The nanobody in this study covered a mostly helical patch of serine--tRNA ligase from a Marine Group I thaumarchaeote. Two helical stretches presented leucines and methionines among charged and polar side chains, and the loop between them carried acidic residues beside a leucine and a proline.

Target sequence: MKNRQRKNLRRQGAIERIEPTIEKYEKILPAEKELLKLMRKEKDLPPNNIPMMEKKIKQFEKKLERAKNTLENTKANLNG

Starting nanobody: QVQLQESGGGLVQSGGSLRLSCAASRNIFGNYHFGWYRQAPGNQRELVASILDEGMVSYVDSVKGRFTISRDIAENTVYLQMNSLNPEDTAVYYCKGLGVDDGEAGRYWGKGTQVTVSS

Residues were numbered sequentially along each chain, not by an antibody convention. Every complex was a computed model, and every binding outcome was a prediction drawn from such models, not a measurement. Each mutant was made from, and compared with, the best design so far, called the reference.

## Mutant 1: S58D

Predicted affinity rose with S58D in CDR2. The starting nanobody could not be placed reliably on the target, whereas the mutant settled with D58 hydrogen-bonded to target N48. A carboxylate is a good acceptor for an asparagine amide, which may have helped anchor the loop. This mutant became the reference.

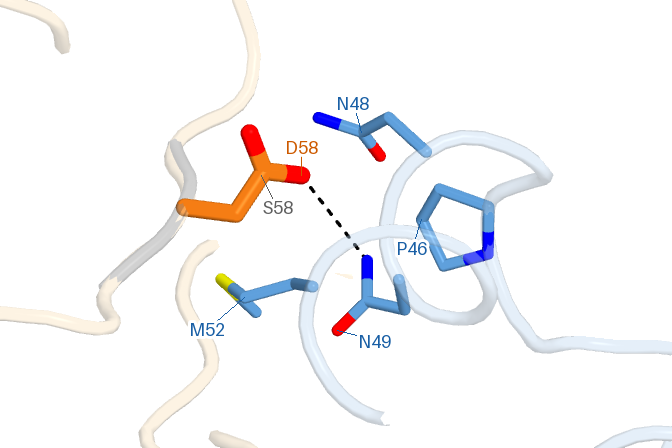
S58D is shown with the old side chain in gray, the new one in orange, and target P46, N48, N49 and M52 in blue. Each close-up shows one of several predicted models, with close polar atoms joined by dashes; only those that persist from model to model count as bonds in the text.

## Mutant 2: K96Y/G99E

The CDR3 pair K96Y/G99E was predicted to weaken binding severely. Binder K96 had formed salt bridges with target E42 and D44, while G99 had grazed target L35 and L38. The mutant had no dependable binding geometry. Removing a positive charge near acids and adding a negative one near leucines could both have hurt, and the pair was discarded.

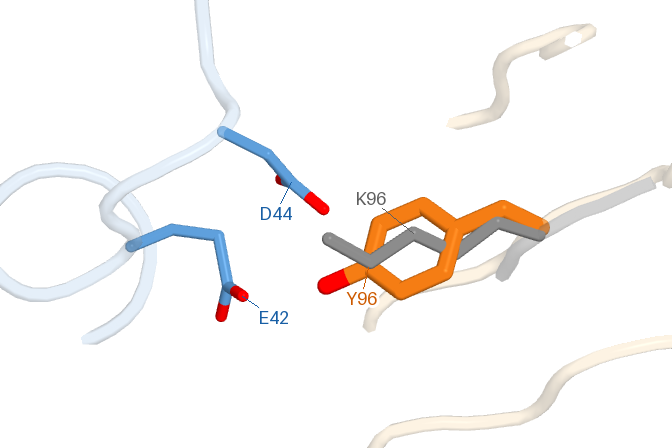
K96Y is shown with target E42 and D44.

## Mutant 3: H33W/M56R

Computed binding went up with H33W/M56R. In CDR1, tryptophan kept the histidine's hydrogen bond to target N49 and its packing against L45, but gave up M39. In CDR2, residue 56 moved from target K55 and K56 to M52. The larger ring may have filled its space better while still offering a polar NH, although either mutation could have supplied the gain. Both were carried forward.

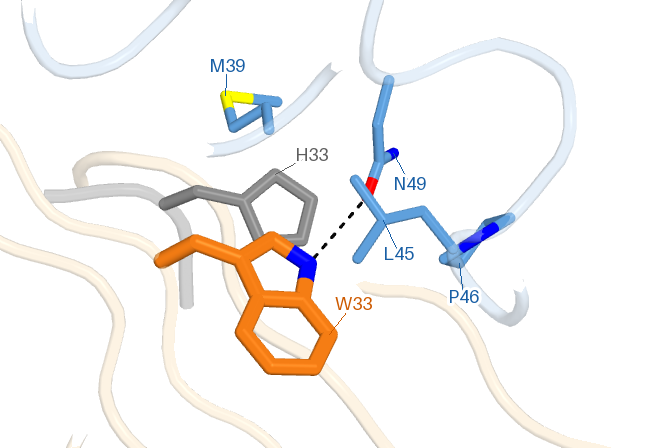
H33W appears with target M39, L45, P46 and N49.

## Mutant 4: R107E

R107E in CDR3 lowered predicted affinity. The arginine had only brushed target L38 and E42, but the glutamate brought a negative charge close to E42, suggesting repulsion. Binder Y37 also left target D44 and hydrogen-bonded to E42 instead. The reference kept R107.

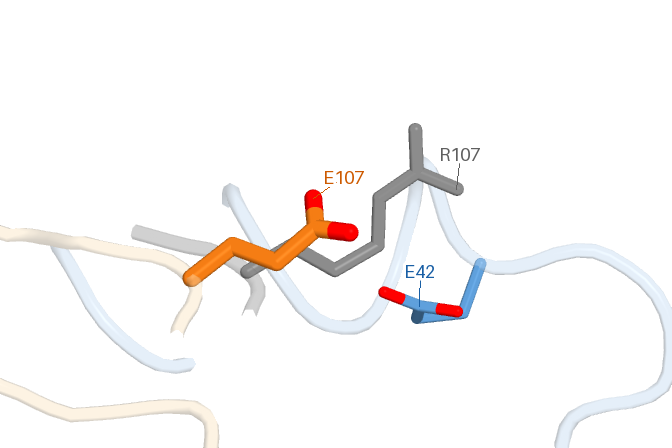
R107E is drawn beside target E42.

## Mutant 5: K96H/G106F

With K96H/G106F in CDR3, computed binding went down. Histidine still lay against target E42 and hydrogen-bonded to it, but the salt bridge was gone, as was the bond from binder Y37 to target D44. Residue 106 remained marginal at target L38, and binder V100 gained contact with target E34. A mostly neutral histidine was plausibly a poor substitute for lysine, though its effect was not isolated. Neither mutation was kept.

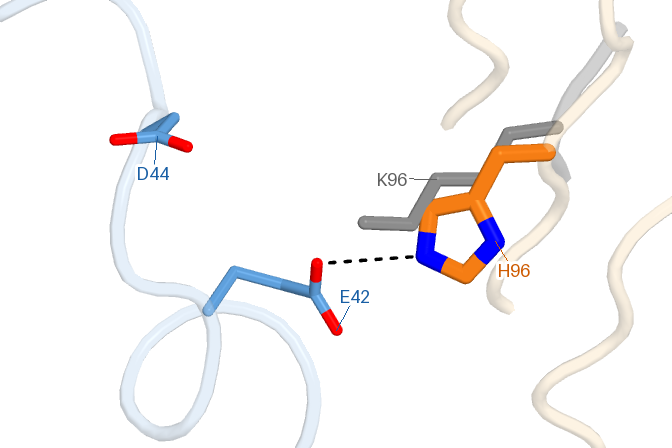
K96H is shown near target E42 and D44.

## Mutant 6: L98A

Predicted affinity fell sharply with L98A in CDR3. Leucine had rested against target L38, M39 and E42, whereas alanine reached only M39. New packing of binder W33 on target M39 and binder L52 on target M52 did not compensate. The leucine's nonpolar bulk probably mattered for covering this helix, and it was retained.

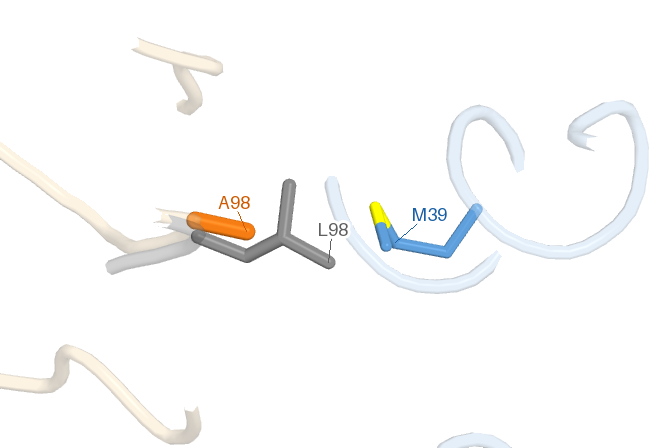
L98A appears with target M39.

## Mutant 7: L52F/V100I

L52F/V100I was predicted to strengthen binding. In CDR2, F52 kept the leucine's contacts with target M39 and N49 and extended to M52 and M53. In CDR3, I100 added target E32 to A31 and L35. Binder Y32 gained packing on target E32 and L35, and binder A105 on L35, while binder D58 lost a hydrogen bond to target N49 and binder L98 drew away from target L38.

Aromatic rings pack well against flexible methionines, and both larger side chains may have improved the fit. The double mutant became the reference.

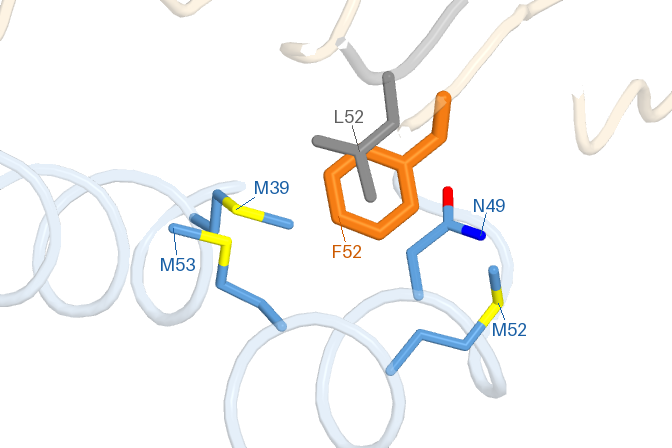
L52F is drawn with target M39, N49, M52 and M53.

## Mutant 8: Y32N/L98R

Computed binding dropped steeply with Y32N/L98R. In CDR1, Y32 had hydrogen-bonded to target E32 and lain against E32 and L35, while L98 in CDR3 had covered target M39 and E42. No reliable complex emerged for the mutant. Losing the ring or forcing a charge against methionine could each have been responsible, and the reference stood.

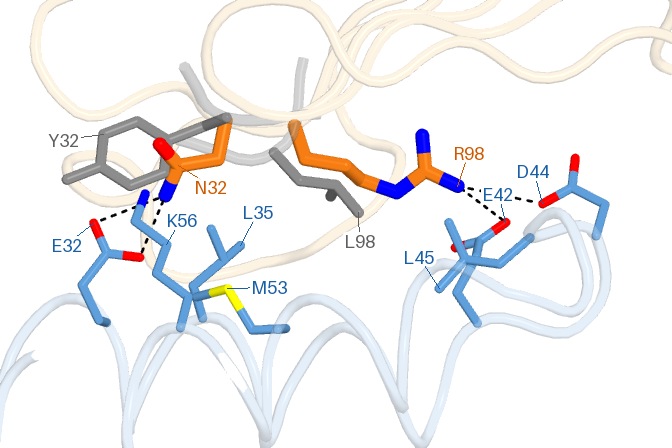
Y32N and L98R are shown with target residues including E32, L35, E42 and D44.

## Mutant 9: N31S/E104R

N31S/E104R left predicted affinity essentially unchanged. In CDR1, N31 had made only glancing contact with target K56, and serine found no steady partner. In CDR3, residue 104 skimmed target A31 with either charge. Both positions seemed peripheral in this complex, and neither mutation was adopted.

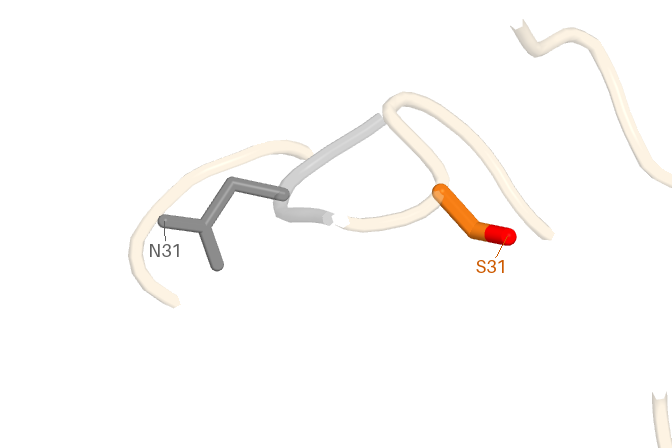
N31S is shown with no target residue close enough to be drawn.

## Mutant 10: Y32R/L98R

Y32R/L98R was predicted to weaken binding greatly. The mutant could not be positioned with confidence once it lacked the tyrosine at target E32 and L35 and the leucine at target M39 and E42. Each arginine might seem suited to a nearby glutamate, but both sites also had a nonpolar side, which charge pairing alone probably could not satisfy. The reference was unchanged.

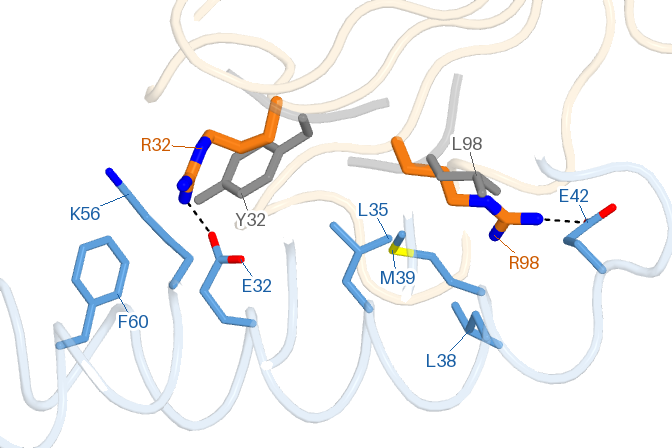
Y32R and L98R appear with target residues including E32, L35, M39 and E42.

## Mutant 11: S50V

S50V in CDR2 sent predicted affinity far down. Serine had lightly touched target P46 and N49, and valine held no stable contact. Binder W33 and Y37 lost their hydrogen bonds to target N49 and D44, respectively, and binder Y32 lost packing on target E32. In exchange, binder R56 bonded to target N49, and binder L98 reached target L35 and L38. The branched side chain may have disturbed its neighbors, so position 50 could matter despite little direct contact. Serine stayed.

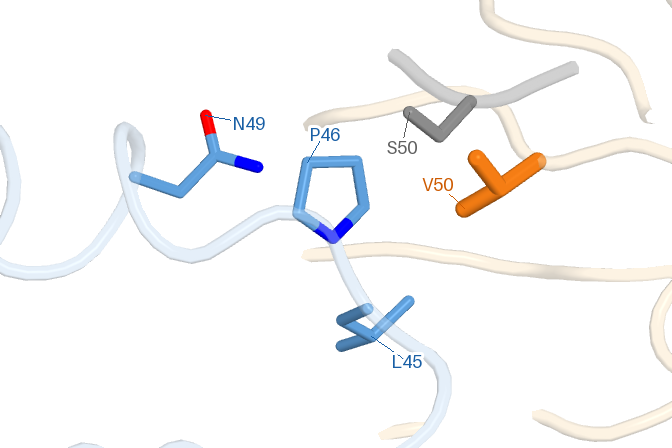
S50V is drawn with target L45, P46 and N49.

## Mutant 12: G103L

Computed binding held about level with G103L in CDR3. Glycine had scarcely reached target A31, while leucine lay against target K27 and I28 at the edge of the patch. The added packing brought no evident benefit, and the mutation was not kept.

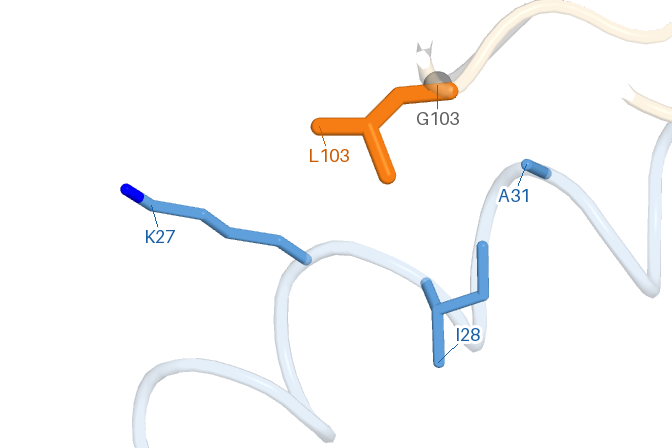
G103L is shown with target K27, I28 and A31.

## Mutant 13: S50V/R56E

Predicted affinity fell markedly with S50V/R56E in CDR2. Valine now packed against target P46, and residue 56 stayed on target M52 despite its reversed charge. Binder D53 gained contact with target K56, while binder Y32 lost packing on target E32. These shifts did not explain so large a loss. S50V had been costly alone, so the role of R56E remained uncertain, and both were dropped.

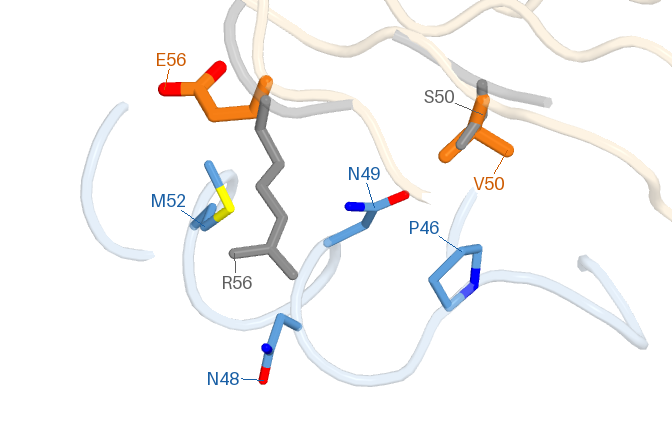
S50V and R56E appear with target P46, N48, N49 and M52.

## Mutant 14: Y32F/D58S

Y32F/D58S reduced computed binding. Phenylalanine, lacking the tyrosine hydroxyl, lost both the hydrogen bond to target E32 and the packing on E32 and L35. Residue 58 touched target P46 before and after, while binder W33 gained target P46 and binder D53 gained target K56. The hydroxyl may have held the ring in place, but this mutant also undid the earlier favorable S58D. The reference kept both residues.

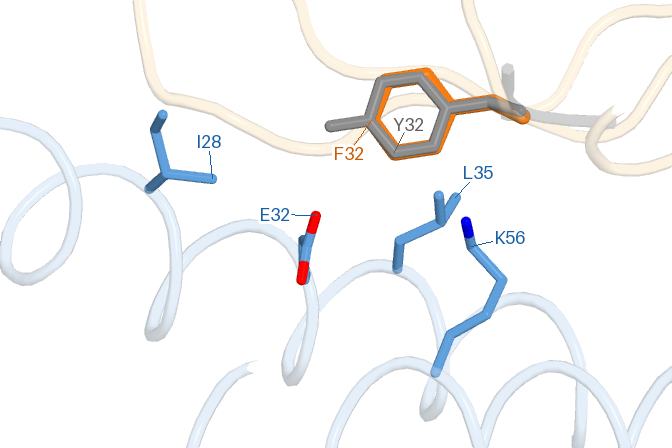
Y32F is drawn with target I28, E32, L35 and K56.

## Mutant 15: W33F/L98K

W33F/L98K caused a large fall in predicted affinity, and no trustworthy placement was found. Phenylalanine lacked the ring NH that could bond binder W33 to target N49, and lysine put a charge where binder L98 had met target M39 and E42. Either could have contributed, although the result matched every other replacement of L98. The pair was rejected.

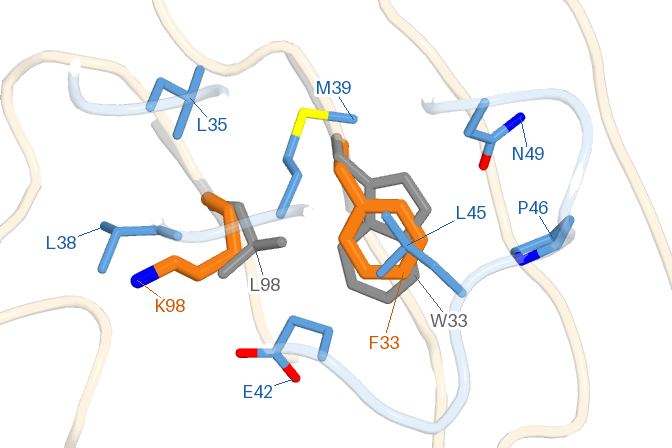
W33F and L98K are shown with target residues including M39, E42, L45 and N49.

## Mutant 16: N31S/G99V

Predicted affinity rose with N31S/G99V. Where asparagine had merely grazed target K56, binder S31 hydrogen-bonded to target E32 and K56, with a backbone bond to E32 as well, and packed against M53. Residue 99 stayed at the fringe of target L35. Binder Y32 lost its packing on target E32 and L35, and binder Y37 its bond to target D44.

The same serine had found no partner when paired with E104R, so V99 may have shifted the loops in its favor, though neither mutation was tested alone. Both entered the reference.

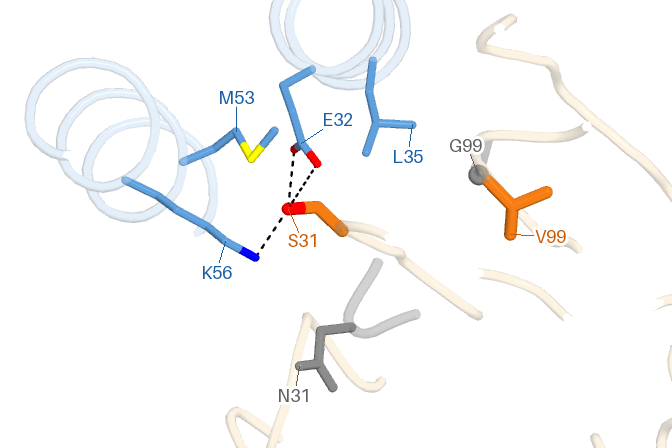
N31S and G99V appear with target E32, L35, M53 and K56.

## The resulting design

The best design overall was N31S/H33W/L52F/M56R/S58D/G99V/V100I. Its predicted binding was far stronger than that of the starting nanobody, and its interface was modeled with moderate confidence.

Final sequence: QVQLQESGGGLVQSGGSLRLSCAASRNIFGSYWFGWYRQAPGNQRELVASIFDEGRVDYVDSVKGRFTISRDIAENTVYLQMNSLNPEDTAVYYCKGLVIDDGEAGRYWGKGTQVTVSS

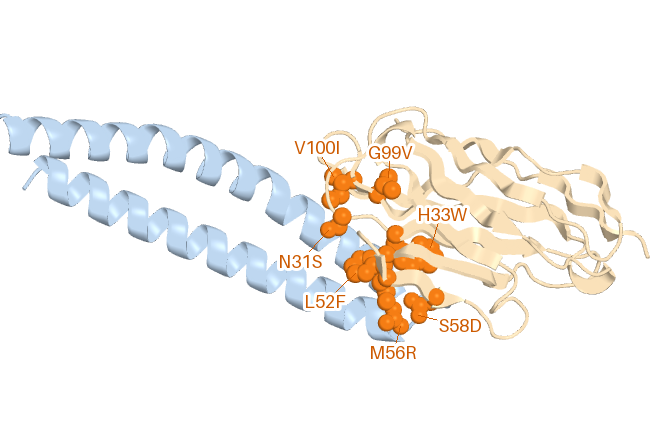
The whole final complex shows the target in pale blue, the binder in pale orange, and side chains that differ from the start as orange spheres.

The predictions favored substantial nonpolar side chains over the target's leucines and methionines: binder F52 against target M39, M52 and M53, binder L98 against target M39, and binder I100 against target A31 and L35. At binder position 33, tryptophan combined packing on target L45 and P46 with a hydrogen bond to N49.

Around this core, the models favored complementary polar groups. Binder K96 and R107 formed salt bridges with target E42, binder D53 paired with target K56, and binder S31, in the presence of V99, bonded to target E32 and K56. Binder R56 and D58 rested on target M52 and P46, respectively.

The predictions argued against shrinking binder L98, putting valine at position 50, or placing an acid at 107. With less certainty, because the evidence came from double mutants, they also disfavored a charge at binder position 98 and the replacement of K96 or Y32.